Side-chain changes in a minibinder against 4-oxalocrotonate tautomerase

The target was a bacterial 4-oxalocrotonate tautomerase.

Target sequence: MPITVTTPRGELTEVGERTILPALTEALIAASGATGNAFFTRIVGGTVHVLDPSAVYAGGVNRPVVMVELKLPNIGLPDAASRAAFIAAATDIVDACAVEGHDREDTWVNILNAPDGGWGIGGVAYTGEALIAAVGAAAQLADAR

Starting binder sequence: MEELLRRMRGRPSPRGLVFAELAAARFEGDRERERILEEILRRFRDASDEDIYRLVEEFVRRQ

Predicted complex (target, then binder):
């Protein structure tokens, strides 16, 4: 489940650039109700794209915006409350990782769900049913311990 | 931790700030702060935002 952060250089602190993806990973796991699930955790990944500030635009104007994009299988964050929880947490994470004076309105968070069977891992096209089963199996192992 | 509590004040959802502080503690190698924040998050799996404020405040006041 890739989390992509796109930011102009200088909008996040140096520590923030290094810590934003670990923090966003925890936020996704929590919003998904998957805390302690090893399978779910293993498939959360991400990248930070630090761009020249001249490459970042909003309203047709060269200015800083931090963009967070979350890609999920069709079954990921299936209700409005879970989506809202991730968006709120991600926005606060960006505020904590950003330089002083970063405007909260310049943090954009988007959630994109693949159609059923459009989730490829290791050459396998996963259905939502197969992913639910894999997550459920991992949760049972955690509970048995 | 006092800085975390200050930032949390007035926020509608403080969970993200706790996640960010945990990531910072891990990056810095601050095992004491890491342990405290992990315990807060463990207790709050289903907790309200107000409960998170109270636990962070409790840890700050005990130091």
């Amino acid at each position: 489940m890739p989390i992509t952060v796109t930011t102009p250089r200088g909008e996040l602190t140096e520590v923030g650039e290094r810590t934003i993806l670990p923090a966003l990973t925890e936020a996704l796991i929590a919003a998904s109700g998957a805390t302690g699930n090893a399978f779910f955790t293993r498939i959360v990944g991400g990248t930070v794209h630090v761009l020249d500030p001249s490459a970042v635009y909003a309203g047709g104007v060269n200015r800083p915006v931090v963009m967070v994009e979350l890609k999920l299988p069709n079954i990921g964050l299936p209700d409005a409350a879970s989506r809202a929880a991730f968006i709120a947490a991600a926005t606060d994470i960006v505020d904590a990782c950003a330089v002083e004076g970063h405007d909260r309105e310049d943090t954009w968070v988007n959630i994109l769900n693949a159609p059923d069977g459009g989730w490829g891992i290791g050459g396998v096209a996963y259905t939502g049913e197969a992913l639910i089963a894999a997550v459920g199996a991992a949760a049972q192992l955690a509970d048995a311990r | 931790m006092e800085e975390l509590l200050r930032r949390m004040r007035g926020r509608p959802s403080p969970r993200g700030l706790v996640f960010a502080e945990l990531a910072a503690a891990r990056f810095e190698g601050d095992r004491e702060r890491e342990r405290i924040l992990e315990e807060i998050l463990r207790r709050f799996r289903d907790a309200s935002d107000e409960d998170i404020y109270r636990l962070v405040e409790e840890f700050v006041r005990r130091q």

All structures and binding effects described here were predicted by computation rather than measured in the laboratory.

The first mutant of the binder was Phe27→Tyr/Ile52→Phe. Phe27, in the second helix, lay against target Val15, Arg18 and Thr19, while Ile52, in the fourth helix, had no lasting contact with the target. Predicted affinity was higher, and this mutant became the template. Tyr27 kept the ring's packing and added a hydrogen bond to target Arg18; Phe52 stayed out of the interface. The new hydroxyl was a plausible source of the gain, although Phe52 could have acted through the binder's fold.

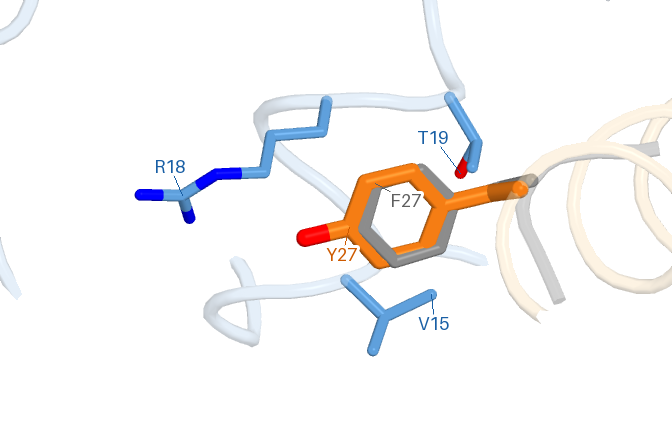
Phe27→Tyr beside target Val15, Arg18 and Thr19, with the old side chain in gray, the new one in orange and target residues in blue. These views use one predicted model apiece and draw its polar contacts as dashes; the text goes by what most predictions agree on, which may be fewer bonds.

Arg45→Leu replaced a binder loop residue that rested on target Thr35. The change was predicted to be beneficial and was kept in the template. Leu45 packed against target Ala30 instead, and binder Arg7 gained a hydrogen bond to the backbone of target Asp95. Removing a long, charged side chain that had no salt-bridge partner on the target may have mattered as much as the new nonpolar contact.

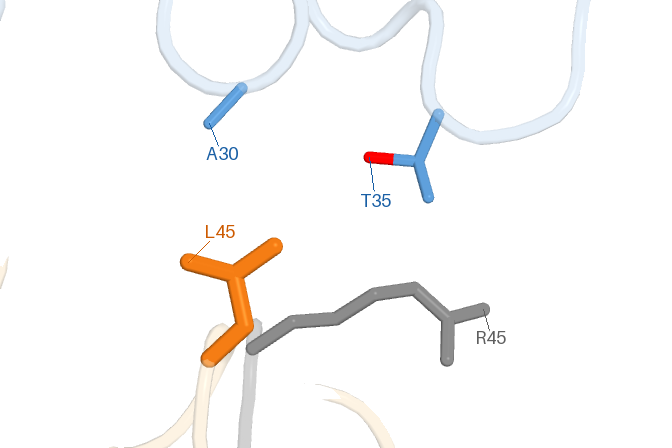
Arg45→Leu with target Ala30 and Thr35.

Tyr27→Asn/Leu45→Asn altered the binder ring lying on target Val15, Arg18 and Thr19, along with the leucine on target Ala30. Predicted affinity was much lower. Asn27 retained only the contact with Thr19, and Asn45 merely grazed Ala30. A short amide probably could not cover the surface that the ring had, but the effects of the two changes were not separated.

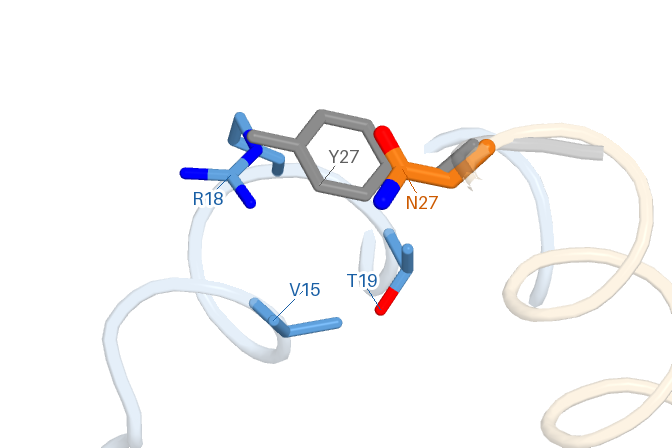
Tyr27→Asn with target Val15, Arg18 and Thr19.

In Ser13→Ile/Leu17→Lys, both binder positions bordered target Asp92: Ser13 brushed it from a loop, and Leu17 packed against it from the second helix. The pair was predicted to be strongly deleterious. Ile13 made no persistent contact, and Lys17, despite its complementary charge, hardly reached Asp92. Binder Arg11 also lost its salt bridges to target Asp92 and Asp95, suggesting that the loop had been disturbed.

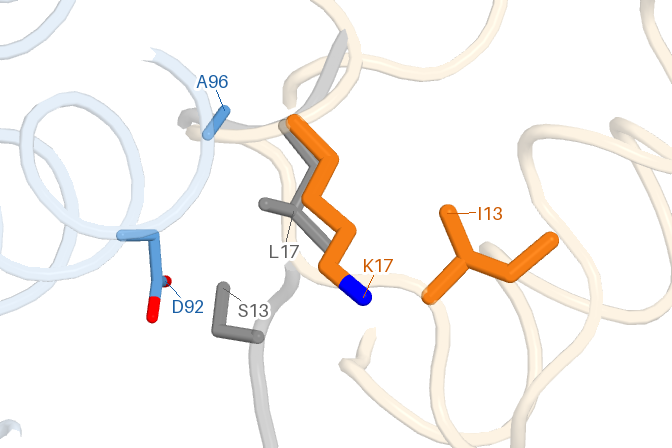
Ser13→Ile and Leu17→Lys near target Asp92 and Ala96.

Arg11→Asn/Phe19→Ile changed two well-connected binder residues. Arg11, in the loop, formed salt bridges with target Asp92 and Asp95 while lying near the like-charged target Arg104. Phe19, in the second helix, spanned target Ala23, Glu26, Ala27, Ala30 and Ile93. This mutant had lower predicted affinity. Asn11 offered only a hydrogen bond to Asp92, and Ile19 reached just Ala23 and Ala27. Either the lost charge pairing or the reduced nonpolar coverage could have been responsible.

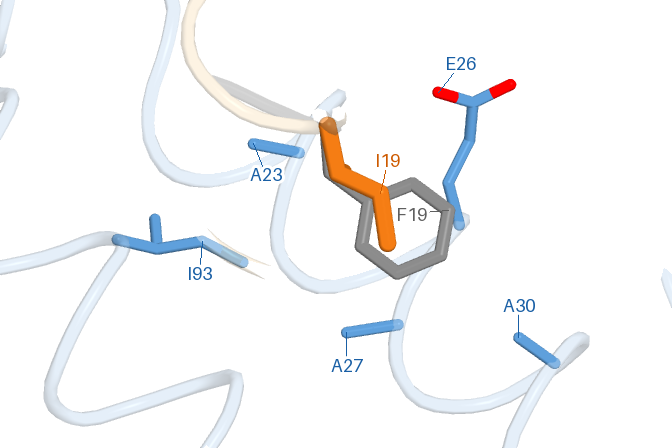
Phe19→Ile with target Ala23, Glu26, Ala27, Ala30 and Ile93.

Phe19→Met/Leu45→Trp exchanged the binder ring on that alanine-rich patch and the leucine that shared target Ala30 with it. The combination was predicted to be deleterious. Met19 held on to target Glu26, Ala27 and Ile93 but not Ala23 or Ala30. Trp45 packed on target Ala30 and Ala31 and hydrogen-bonded to the Ala30 backbone. These additions apparently did not make up for the missing phenyl ring, unless the bulky tryptophan was itself a liability.

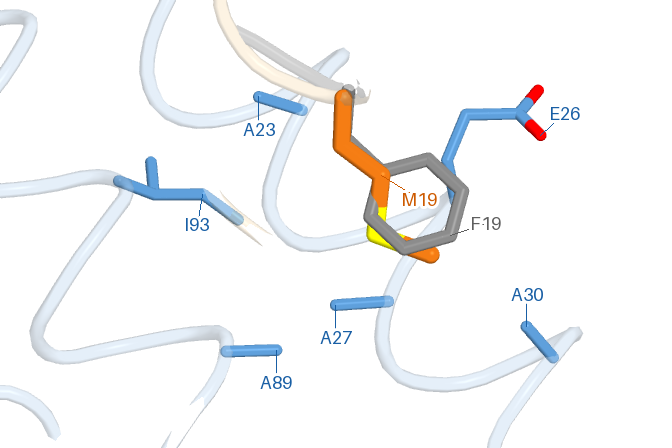
Phe19→Met among target Ala23, Glu26, Ala27, Ala30, Ala89 and Ile93.

Arg11→Gln/Phe19→Tyr again replaced the binder's partner for target Asp92 and Asp95, together with the ring between target Ala23, Ala30 and Ile93. Predicted affinity fell sharply. Gln11 made only glancing contact with target Asp92 and Arg104, whereas Tyr19 preserved the ring's contacts except that with Ala30. The missing salt bridges were a likely cause, and a hydroxyl on a largely nonpolar patch may have added to the cost.

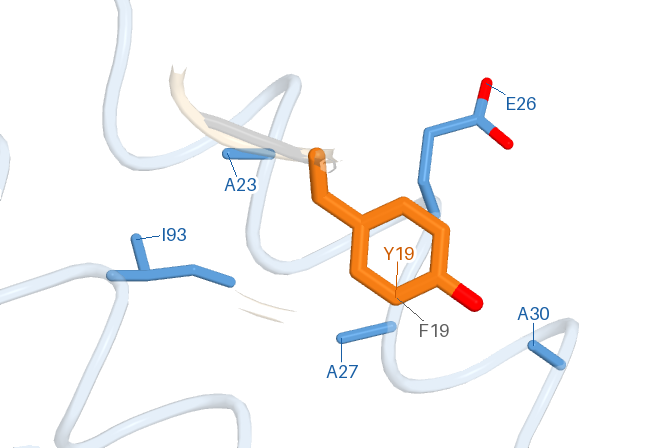
Phe19→Tyr with target Ala23, Glu26, Ala27, Ala30 and Ile93.

Arg11→Glu, made alone, reversed the charge of the binder residue paired with target Asp92 and Asp95. Predicted affinity was lower than that of the template. Glu11 formed neither salt bridge and placed its negative charge close to Asp92. The result suggested that pairing with the aspartates was worth more than relief from the nearby positive charge of target Arg104.

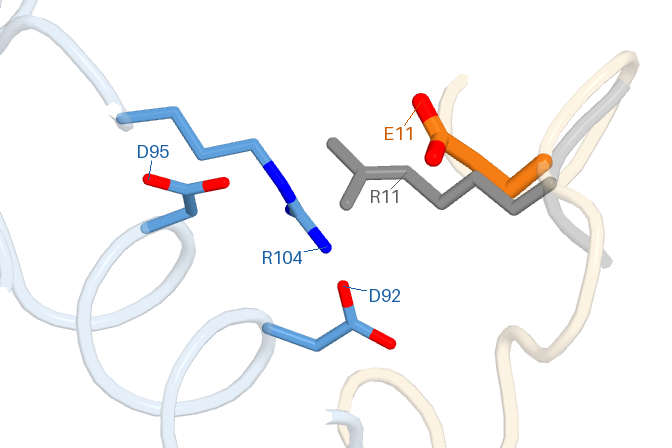
Arg11→Glu with target Asp92, Asp95 and Arg104.

Arg11→His put a shorter, mostly uncharged ring in place of the same salt-bridging arginine. This change was predicted to be highly deleterious. His11 only skimmed target Ala96, and the binder shifted on the target. Binder Ser13 picked up contacts with target Asp92 and Asp95, but binder Leu17 left Asp92 and binder Phe19 left target Ala23. Arg11 therefore seemed to help position the binder, and the shift may explain why histidine fared worse than glutamate.

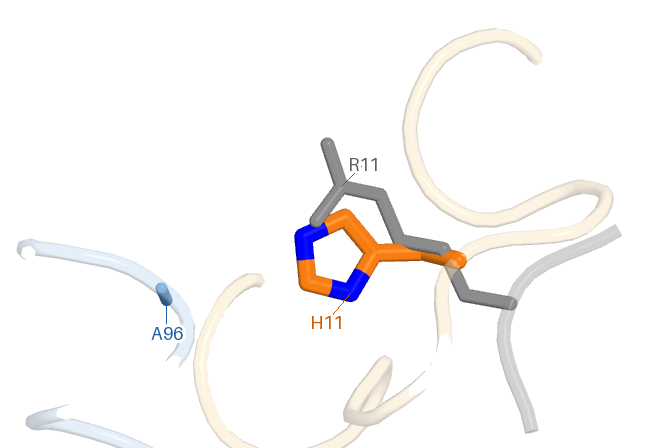
Arg11→His near target Ala96, with the old binder superimposed on the new pose.

Leu45→Ala shortened the binder side chain that packed on target Ala30. The change was predicted to be roughly neutral, and the template kept leucine. Ala45 had no stable contact with the target, while binder Ser13 gained contacts with target Ala88 and Asp92 and binder Ala20 lost its contact with target Ile93. Barring compensation elsewhere, leucine's packing appeared dispensable, and the earlier gain at this position may have come mainly from removing arginine.

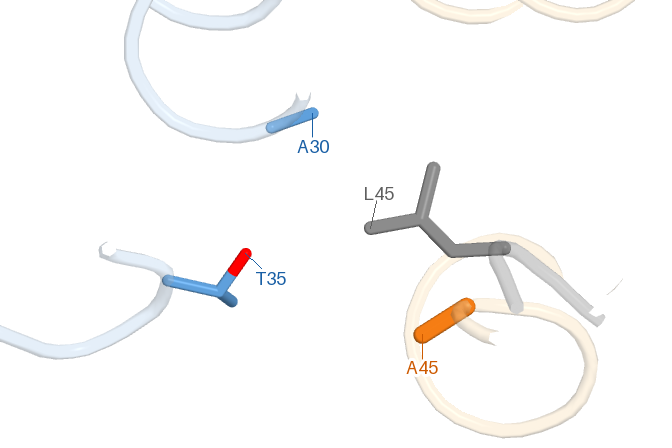
Leu45→Ala with target Ala30 and Thr35.

Pro14→Arg/Phe19→Val combined a change at a binder loop proline, in marginal contact with target Asp92, with another at the ring covering the alanine-rich patch. A large drop in affinity was predicted. Arg14 formed a salt bridge with Asp92 but sat near target Arg104, and binder Arg11 lost both of its own salt bridges. Val19 touched only target Ala23 and Ile93. The new arginine seemed to displace an existing interaction, while valine was probably too small for the patch.

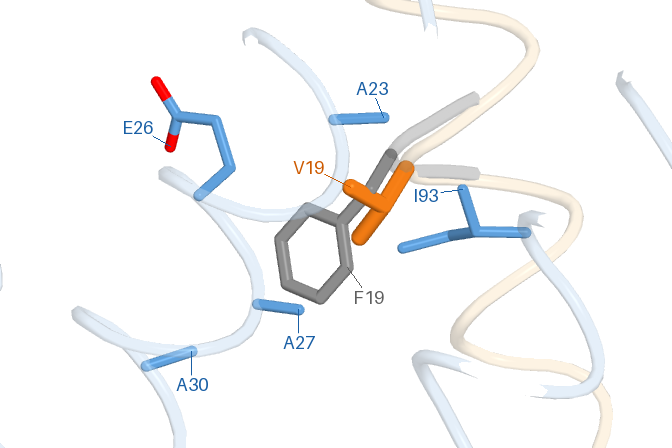
Phe19→Val with target Ala23, Glu26, Ala27, Ala30 and Ile93.

Pro14→His/Ala20→Ile changed the same proline beside target Asp92 and enlarged a binder helix residue that packed on target Ile93. The mutant's predicted affinity was far lower. His14 found no steady partner, and Ile20 sat only loosely near target Ala23, Ala96 and Cys97. The binder moved, and its Arg11 salt bridges were lost. A branched side chain may not have fitted where alanine had, although histidine could also have contributed.

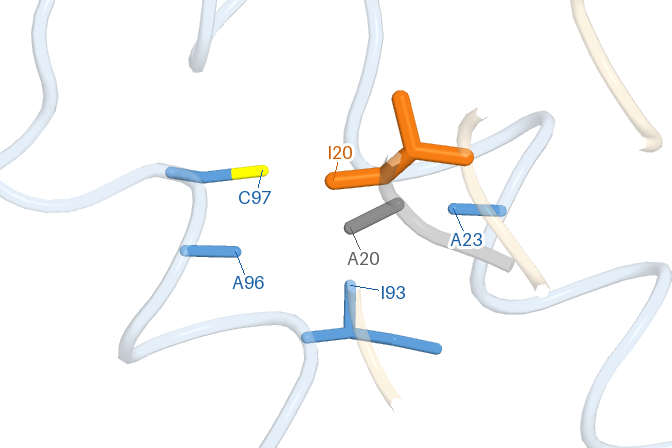
Ala20→Ile with target Ala23, Ile93, Ala96 and Cys97.

Pro14→Ser/Ala24→Lys involved two binder residues with only faint contacts, Pro14 with target Asp92 and Ala24, in the second helix, with target Thr19. The pair was predicted to be strongly beneficial and was carried forward as the new template. Ser14 hydrogen-bonded to Asp92, and binder Arg11 now packed against target Arg104, though binder Arg7 lost its hydrogen bond to target Asp95. Lys24 only brushed target Val15 and Thr19. A small hydroxyl side chain able to share Asp92 with Arg11 offered the clearest explanation, but neither change was tested alone.

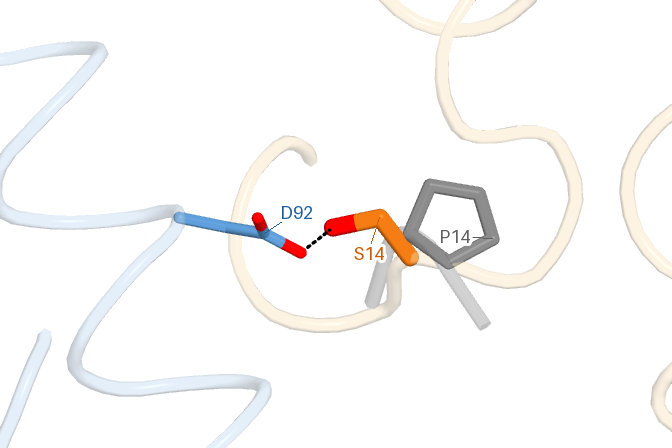
Pro14→Ser with target Asp92.

Arg7→Lys was a conservative change in the binder's first helix, at a residue that by now scarcely touched target Ala96. Predicted affinity was essentially unchanged, and arginine was retained. Lys7 made no regular contact with the target, consistent with a peripheral position at which either basic residue would serve.

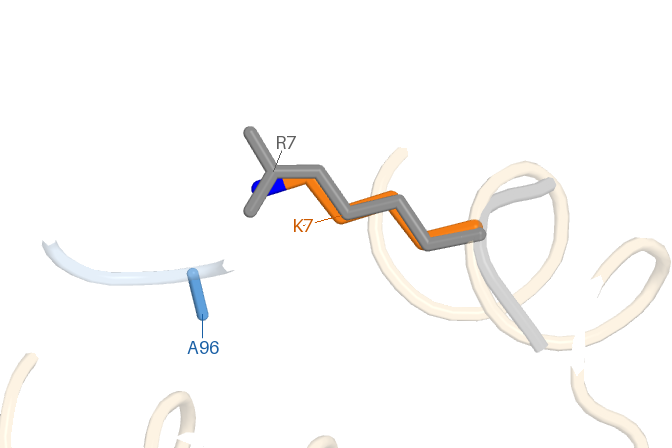
Arg7→Lys near target Ala96.

Leu17→Tyr/Lys24→Gln replaced the binder leucine on target Asp92 and the lysine at the fringe of target Val15 and Thr19. Together the changes lowered predicted affinity. Tyr17 packed on target Asp92, Asp95 and Ala96 and hydrogen-bonded to target Asp95 and Arg104, while Gln24 packed on Val15. However, binder Arg11 and Ser14 both lost their polar links to Asp92. The larger ring may have crowded out interactions more valuable than those it added, though the loss of Lys24 could also have counted.

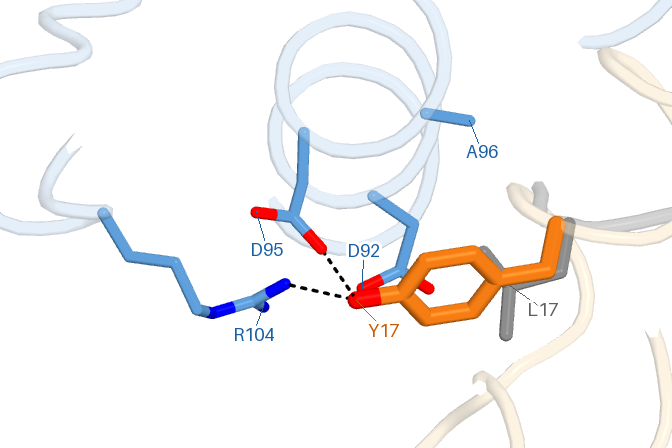
Leu17→Tyr with target Asp92, Asp95, Ala96 and Arg104.

Gly16→Ala/Tyr27→Arg affected both ends of the binder's second helix. Gly16 lay in light contact with target Ala89, Asp92 and Ile93, and Tyr27 covered target Val15, Arg18 and Thr19. The mutant was predicted to be severely deleterious. No reliable pose was obtained, so its contacts could not account for the result. Possible causes were an added methyl group where the helix approached the target closely, and a positive charge in place of the ring beside Arg18.

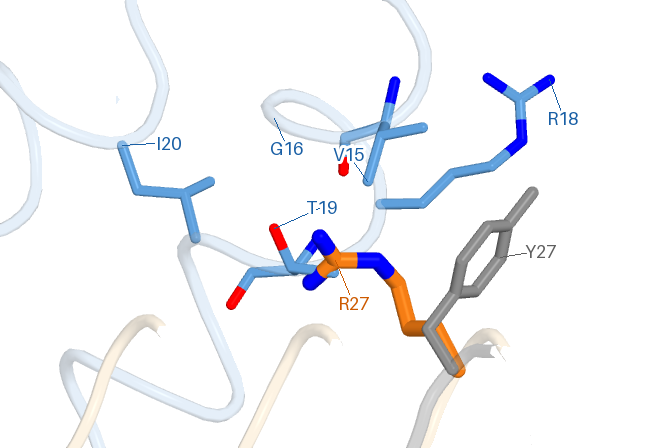
Tyr27→Arg, overlaid on the template's pose, with target Val15, Gly16, Arg18, Thr19 and Ile20.

Phe19→Ile/Ser48→Asp paired replacement of the binder ring on the alanine-rich patch with a change at a loop serine that had no sustained target contact. Predicted affinity decreased. Ile19 packed on target Ala23, Glu26 and Ala27 but missed Ala30 and Ile93, and binder Ser14 lost its hydrogen bond to target Asp92. Because Asp48 also stayed clear of the target, the smaller side chain at position 19 was the likelier cause.

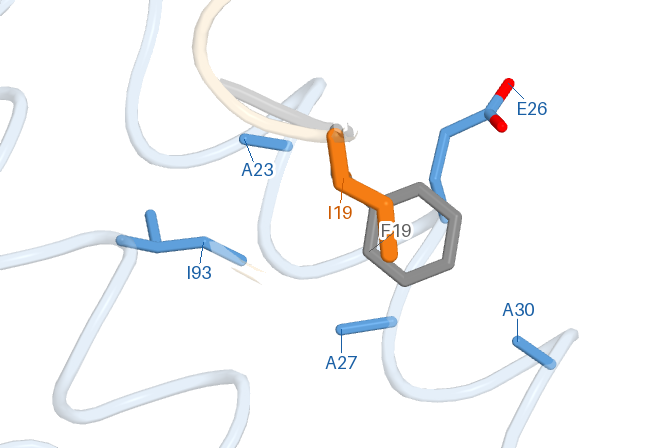
Phe19→Ile with target Ala23, Glu26, Ala27, Ala30 and Ile93.

The best design overall was the template carrying Pro14→Ser/Ala24→Lys/Phe27→Tyr/Arg45→Leu/Ile52→Phe. Its predicted affinity was much higher than that of the starting binder, and its interface was modelled with confidence.

Final binder sequence: MEELLRRMRGRPSSRGLVFAELAKARYEGDRERERILEEILRRFLDASDEDFYRLVEEFVRRQ

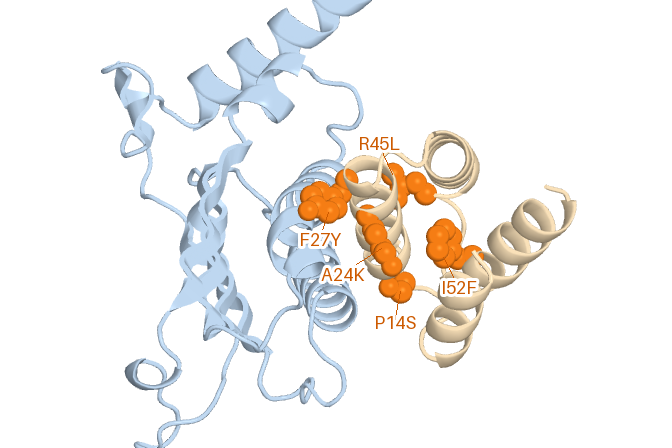
The final complex, with the target in pale blue, the binder in pale orange and side chains that differ from the start as orange spheres.

The predictions favored a binder helix that laid aromatic rings on two patches of the target. Phenylalanine at binder position 19 covered target Ala23, Glu26, Ala27, Ala30 and Ile93, and every mutant replacing it had lower predicted affinity, although each carried a second change. Tyrosine at binder position 27 covered target Val15, Arg18 and Thr19; its hydrogen bond to Arg18 did not persist in the final model, so packing was the more consistent feature. Nearby, the small binder residues Ala20 and Ala23 sat against the target helices, and binder Arg26 formed a salt bridge with target Glu26.

At target Asp92, the predictions favored binder Arg11 for a salt bridge, Ser14 for a hydrogen bond and Leu17 for packing. Binder position 45 accepted leucine or alanine, and position 7 arginine or lysine. The models argued against removing the positive charge at binder position 11 and, less directly, against giving up either ring, enlarging Gly16 or Ala20, or introducing large side chains at positions 14 and 17 that gained contacts at the expense of those already made with Asp92.